# Redesigning a nanobody against a YlxR family protein

Target, a YlxR family protein from Actinomycetes: MVSPNRSRKGSARAQPVRTCIGCRDRVTPSELIRIVAVVSGSAVTAVPDPRRSAPGRGAHLHPSLACLELAVRRKAFTRALRVEGQIELAAVKAYLGDPEGSLTSPPDQVSSTTTSPPGGAHR

Starting nanobody, numbered sequentially: QVQLQESGGGLVQAGGSLRLSCAASRSLSSIDEMNWYRQPPGMQRELVATIFSEGNIIYADSVKGRFTISRDRARNTVYLQMNSLKPEDTGVYYCNAAIEVGPDYDFDQYWGQGTQVTVSS

Predicted structure:
């Protein structure tokens, strides 16, 4: 017999949840990608934040084209990210098409490139 | 907490019209979005229309020009006027209230029990 509790103590209250800005389902955060806005001059770009490390306001989305299209229809990116004007979604679309395939060089490899030219004999 | 009560569903012939109503238990100004969804037989629930608290409106492509969402703030009621109905509009129509919570645009959502719309050929 469980003690009197607030609905969740006697059961699995283990997982935080997030709402997908597309379909509005509440799911575990591992099912969603975090997206942030990057503002440069007058341009606003939605950028995936798979490490969940970017500061500031974020939005969460199922990594599917169906949820992306629904979020666009709802104007959810500008509303969730509290930005004005048109928001560029190319980075999000690219991420959804190739979430790992762009084996992009990490910043550490950029440091390594100071040694990559054959002229690295200067090192 | 928000309680929602839908009404106005029924059986109608193709080409006909219905008006759905959704009464909310609290002021519409305290609700960020009022939505209509529908669930066709054997299919997933889909968004039909949204009215935002500031008055902006969106529609699904399949209903644009035929459906109109509106509200009566004094009665805390949202309507869906459905004209030129087609058999593919058949389904259970749900009212939904969405209220933003938390720092990352998370929502609490509240659902009505649904009202059946059946459009016969």
């Amino acid at each position: 017999m469980v003690s009197p509790n607030r609905s969740r103590k006697g059961s699995a209250r283990a997982q935080p949840v997030r709402t997908c800005i597309g379909c509005r389902d509440r799911v575990t955060p591992s099912e969603l990608i975090r997206i942030v806005a990057v503002v440069s001059g007058s341009a606003v770009t939605a950028v995936p934040d798979p490490r969940r490390s970017a500061p500031g306001r974020g939005a969460h989305l199922h990594p599917s084209l169906a949820c992306l299209e629904l979020a666009v229809r709802r104007k959810a990116f500008t509303r969730a990210l509290r930005v004005e004007g048109q928001i560029e979604l190319a980075a999000v679309k690219a991420y959804l098409g190739d979430p790992e395939g762009s084996l992009t060089s990490p910043p550490d490899q950029v440091s390594s490139t100071t040694t990559s030219p054959p002229g690295g004999a200067h090192r | 907490q928000v309680q929602l009560q839908e009404s106005g569903g029924g059986l109608v012939q193709a080409g006909g019209s219905l008006r759905l109503s959704c009464a909310a238990s609290r002021s519409l100004s305290s609700i960020d979005e009022m939505n209509w969804y529908r669930q066709p037989p054997g299919m997933q629930r889909e968004l039909v229309a949204t009215i935002f608290s500031e008055g902006n409106i969106i529609y699904a492509d399949s209903v644009k020009g035929r459906f109109t969402i509106s509200r009566d703030r004094a009665r805390n009621t949202v309507y869906l006027q459905m004209n030129s109905l087609k058999p593919e509009d058949t389904g259970v129509y749900y009212c939904n209230a969405a209220i933003e919570v938390g720092p990352d645009y998370d929502f609490d959502q509240y659902w009505g029990q649904g009202t059946q719309v059946t459009v016969s050929s």

All structures and binding effects described here came from computation rather than measurement.

1. The first candidate made the replacement Phe52His in CDR2 of the starting nanobody, the initial template. Phe52 had rested against target Arg79. The predicted effect was negative. Histidine kept that contact, so the contacts alone did not explain the loss.

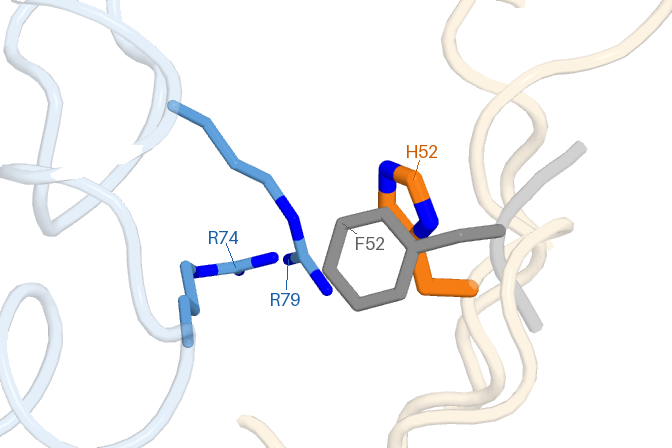
Phe52His near target Arg74 and Arg79, with the old side chain gray, the new one orange and target residues blue. Dashes in these pictures mark polar contacts in a single prediction; the text counts only contacts that most of the models share.

2. Tyr59His in CDR2 was combined with Glu100Met and Asp108Gly in CDR3. Tyr59 had grazed target Arg73, while Glu100 and Asp108 formed salt bridges with target Arg82 and Arg26. Predicted affinity was far lower. The nanobody could not be placed reliably, perhaps because it had lost two negative charges facing an arginine-rich surface.

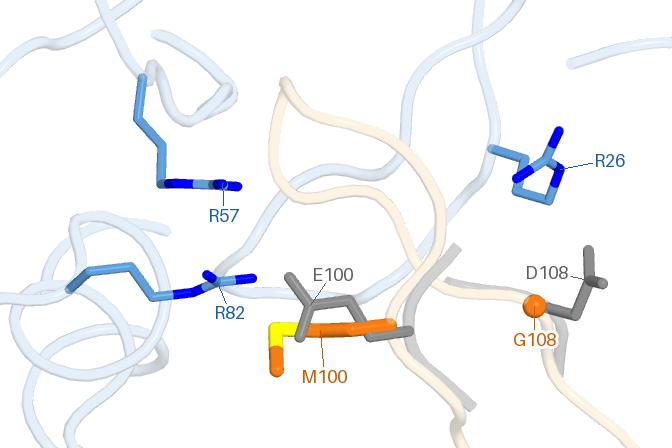
Glu100Met and Asp108Gly with target Arg26, Arg57 and Arg82.

3. Next came Ile58Leu in CDR2, with Phe107Pro and Asp108Phe in CDR3. Ile58 had lain against target Arg73 and Arg74. Phe107 had touched target Arg24 and hydrogen-bonded through its backbone to Arg26, the partner of binder Asp108. The trio was predicted to be very harmful. In a shifted pose, Leu58 skimmed target Arg79, Pro107's backbone bonded to target Thr19, and Phe108 leaned on Arg26. Binder Asp104 reached target Arg34 and Gly58, but framework Asp61 lost its salt bridge to Arg73 and binder Tyr105 left Arg79. The losses apparently outweighed the gains.

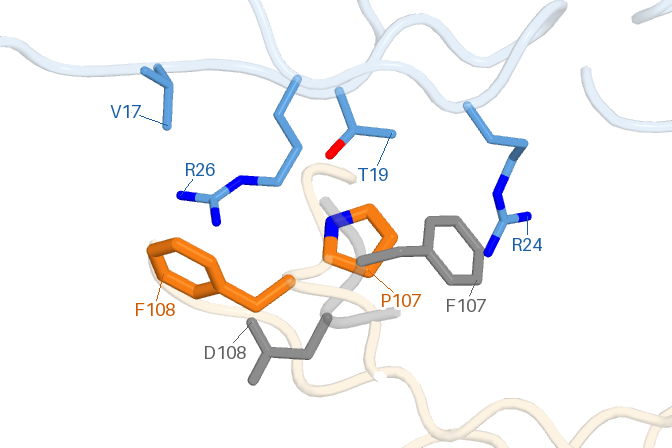
Phe107Pro and Asp108Phe with target Val17, Thr19, Arg24 and Arg26.

4. Gln109Asp changed a CDR3 residue that had only brushed target Arg24. It was expected to reduce affinity sharply. No dependable pose emerged to show why, but an extra acid near an arginine was evidently no guarantee of improvement.

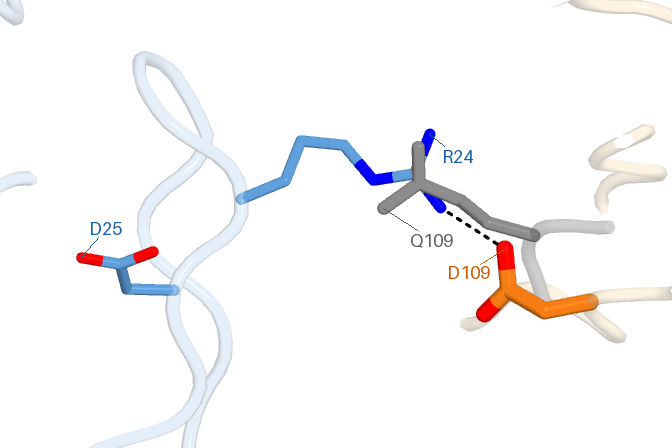
Gln109Asp beside target Arg24 and Asp25.

5. This candidate carried Asp104Val, Tyr105Asp and Asp108Glu, all in CDR3. Asp104 had lightly touched target Arg57, Tyr105 had nestled against target Ile21, Arg79 and Ala80, and Asp108 had paired with Arg26. The predicted effect was strongly negative, and the pose was uncertain. Putting a charge where an aromatic ring had covered a partly nonpolar patch was one plausible cause.

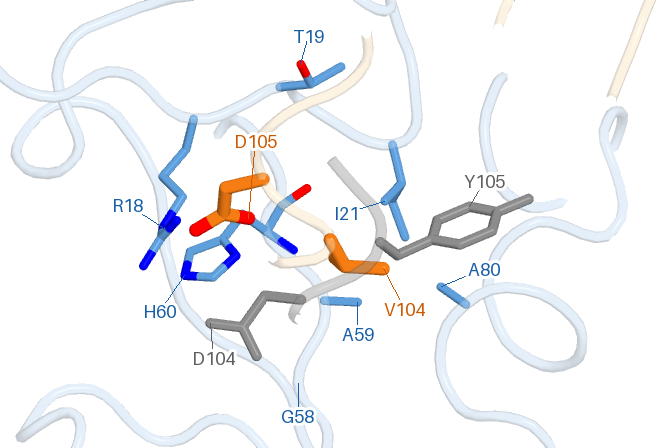
Tyr105Asp and Asp104Val laid onto the template's pose, with target Arg18, Thr19, Ile21, Gly58, Ala59, His60 and Ala80.

6. Phe52Tyr, Asp106Glu and Asp108Leu altered the ring on target Arg79, a CDR3 acid at the edge of target Thr19, and the partner of target Arg26. Together they were predicted to diminish binding greatly. Tyr52 stayed on Arg79 as the nanobody moved, Glu106 paired with target Arg18, and Leu108 met target Ala14, Gln15 and Pro16. Despite further new contacts, binder Tyr105 left Arg79 and Phe107 lost its bond to Arg26. The repositioned loop may have fitted less well overall.

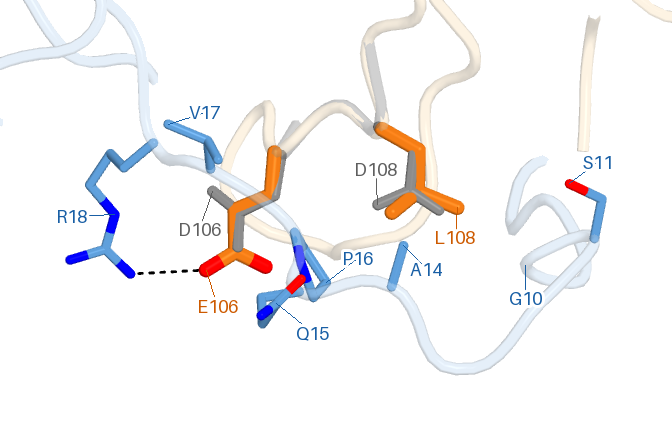
Asp108Leu and Asp106Glu, with the old binder laid onto the new pose, near target Ala14, Gln15, Pro16 and Arg18.

7. Glu100Tyr alone replaced the acid paired with target Arg82. Predicted affinity was lower. The pose changed, with Tyr100 settling against target Arg79 and binder Tyr105 losing that contact. The ring probably could not compensate for the missing charge.

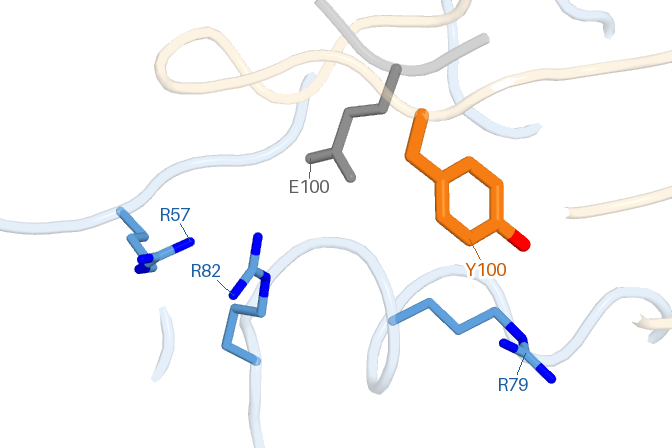
Glu100Tyr with target Arg57, Arg79 and Arg82.

8. Phe52Val was joined by Val101Gln and Phe107Trp in CDR3. Phe52 had contacted target Arg79, Val101 had just reached target Arg26, and Phe107 had engaged both Arg24 and Arg26. This candidate was expected to reduce affinity substantially. Without a trustworthy pose, the cause could not be traced to any one replacement.

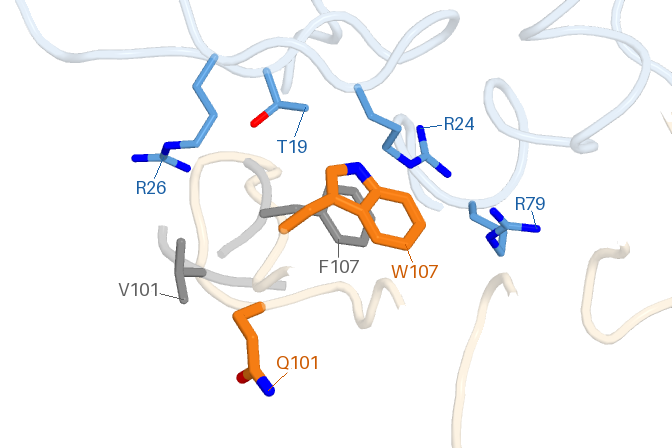
Phe107Trp and Val101Gln with target Thr19, Arg24, Arg26 and Arg79.

9. Asp104Tyr, Asp106Glu and Phe107Tyr came together. The two acids had made marginal contact with target Arg57 and Thr19, while Phe107 sat against target Arg24 and bonded to Arg26. The set was predicted to be highly harmful. Its placement was unresolved, though lost charge and added bulk could both have contributed.

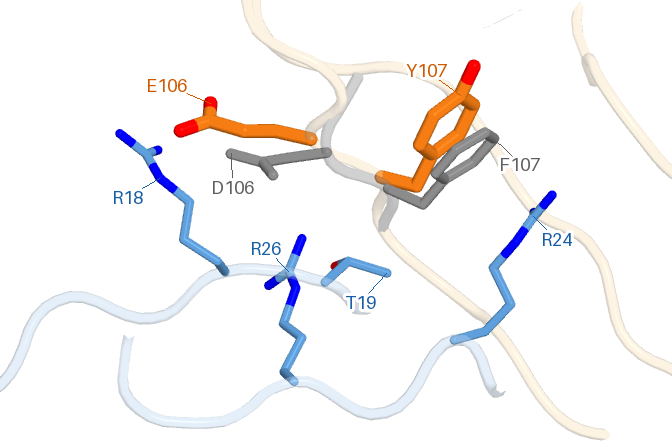
Phe107Tyr and Asp106Glu laid onto the template's pose, with target Arg18, Thr19, Arg24 and Arg26.

10. Thr50Tyr enlarged a CDR2 residue that had scarcely touched target Arg74. Predicted affinity was much lower. No reliable pose was found, possibly because the site lacked room for a ring.

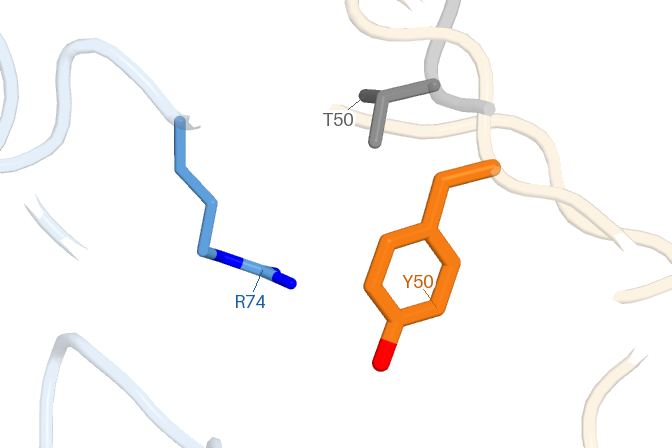
Thr50Tyr beside target Arg74.

11. Glu100Asn exchanged the partner of target Arg82 for a shorter, neutral amide. The predicted effect was strongly negative. Asn100 found no stable contact, and binder Asp61 lost its salt bridge to target Arg73. Like the tyrosine result, this suggested that the charge at position 100 mattered in this template.

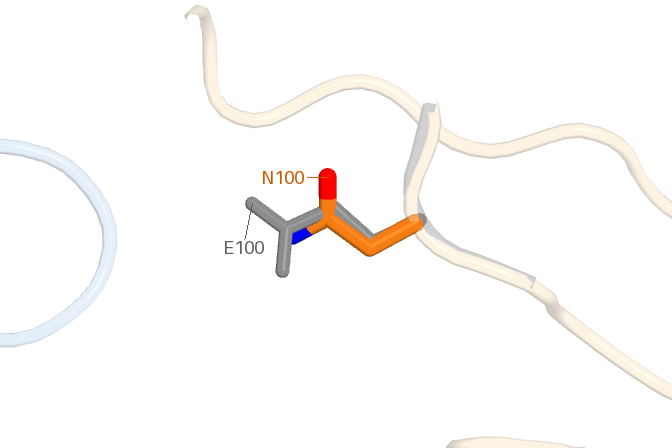
Glu100Asn, with the old binder laid onto the new pose and no target residue close enough to draw.

12. Glu33Asp in CDR1 accompanied Phe52Asp and Gln109Arg. Glu33 had formed a salt bridge with target Arg24, which Gln109 brushed, and Phe52 had covered target Arg79. These replacements were predicted to diminish binding severely. The pose was indeterminate, leaving the shorter acid, the lost ring and charge repulsion near Arg24 all as possible causes.

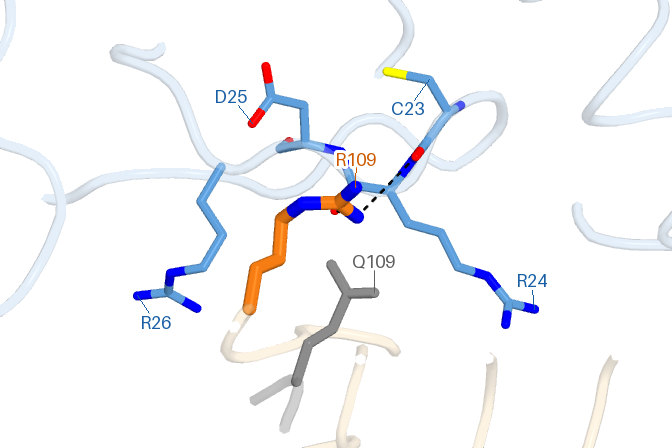
Gln109Arg with target Cys23, Arg24, Asp25 and Arg26.

13. Phe52His, Ile58Phe and Phe107Leu were applied to the still unchanged template. On the target, the first position had touched Arg79, the second Arg73 and Arg74, and the third Arg24 and Arg26. The combination was expected to enhance affinity, and it became the template. His52 and Phe58 kept their predecessors' partners, while Leu107 retained only the backbone bond to Arg26. As the pose shifted, binder Asp104 gained a salt bridge to target Arg34 and a hydrogen bond to the backbone of target Gly58. Meanwhile, binder Tyr105 left Arg79 and Asp108 parted from Arg26. Phe58 may have offered the flat arginine groups a broader surface, or the smaller Leu107 may have let CDR3 resettle. Neither was tested alone, and Phe52His by itself had been unfavorable.

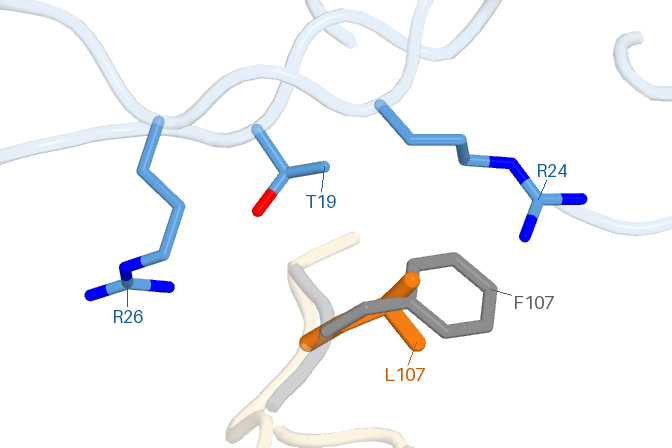
Phe107Leu with target Thr19, Arg24 and Arg26.

14. The new template received Glu100Trp, Pro103Ser and the reversal Leu107Phe. Glu100 had paired with target Arg57 and Arg82, while the backbones of Pro103 and Leu107 bonded to target Arg57 and Arg26. Predicted affinity was far lower, so the template stayed. No convincing pose remained. Losing Glu100 fitted the earlier pattern, although removing proline might also have loosened CDR3.

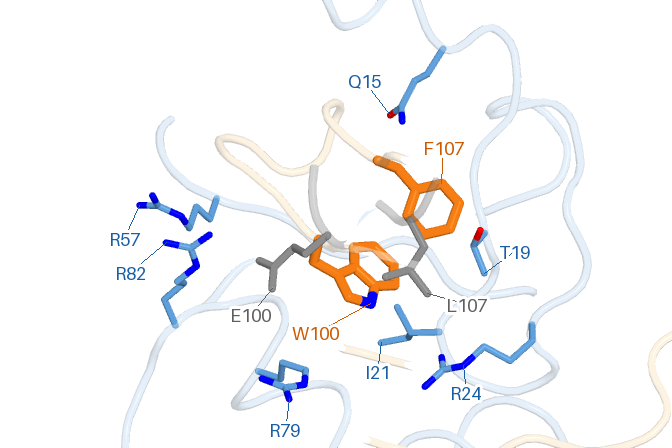
Glu100Trp and Leu107Phe with target residues including Thr19, Arg24, Arg57, Arg79 and Arg82.

15. Asn35Leu changed a CDR1 residue in faint contact with target Arg24. It was predicted to be helpful and was carried forward. Leu35 pressed against Arg24, which gained hydrogen bonds from binder Tyr37 and Asn96, while binder Glu33 switched from Arg24 to target Arg74. Leucine probably supported the arginine's hydrocarbon stem, leaving its charged tip to polar neighbors.

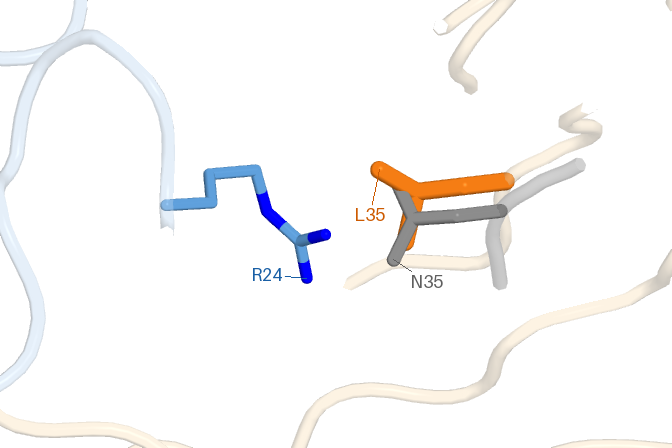
Asn35Leu beside target Arg24.

The best design combined Asn35Leu, Phe52His, Ile58Phe and Phe107Leu. Its modelled interface was confident, and its predicted affinity was far higher than at the start.

Final sequence: QVQLQESGGGLVQAGGSLRLSCAASRSLSSIDEMLWYRQPPGMQRELVATIHSEGNIFYADSVKGRFTISRDRARNTVYLQMNSLKPEDTGVYYCNAAIEVGPDYDLDQYWGQGTQVTVSS

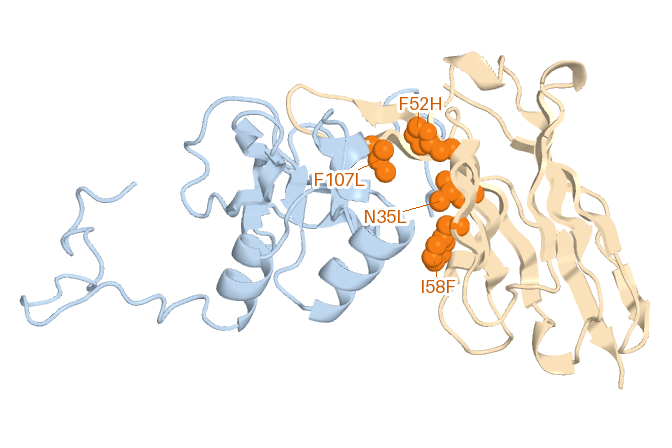
The whole final complex, with the target pale blue, the binder pale orange and side chains that differ from the start as orange spheres.

For this target, the predictions favored meeting arginines with both well-placed acids and packing surfaces. In the final model, binder Glu33, Asp61, Asp104 and Asp106 paired with target Arg74, Arg73, Arg34 and Arg18, respectively. Binder rings at 52 and 58 lay against target Arg79, Arg73 and Arg74. The clearest single gain was leucine at 35, which joined the hydrogen-bonding Tyr37, Asn96 and Gln109 around target Arg24. In CDR3, the favored design placed aromatic Tyr105 on target Ile21, Ala59 and Ala80, and nonpolar Leu107 on target Thr19.

The predictions argued against tyrosine at binder position 50, aspartate at 109 and neutral residues at 100. Every candidate that changed Asp108 also fared poorly, though always with other replacements, and neither Glu100 nor Asp108 was among the final model's main contacts. A new salt bridge was not sufficient either: the one between binder Asp104 and target Arg34 appeared in rejected candidates too, so each contact had to be weighed with the rest of the interface.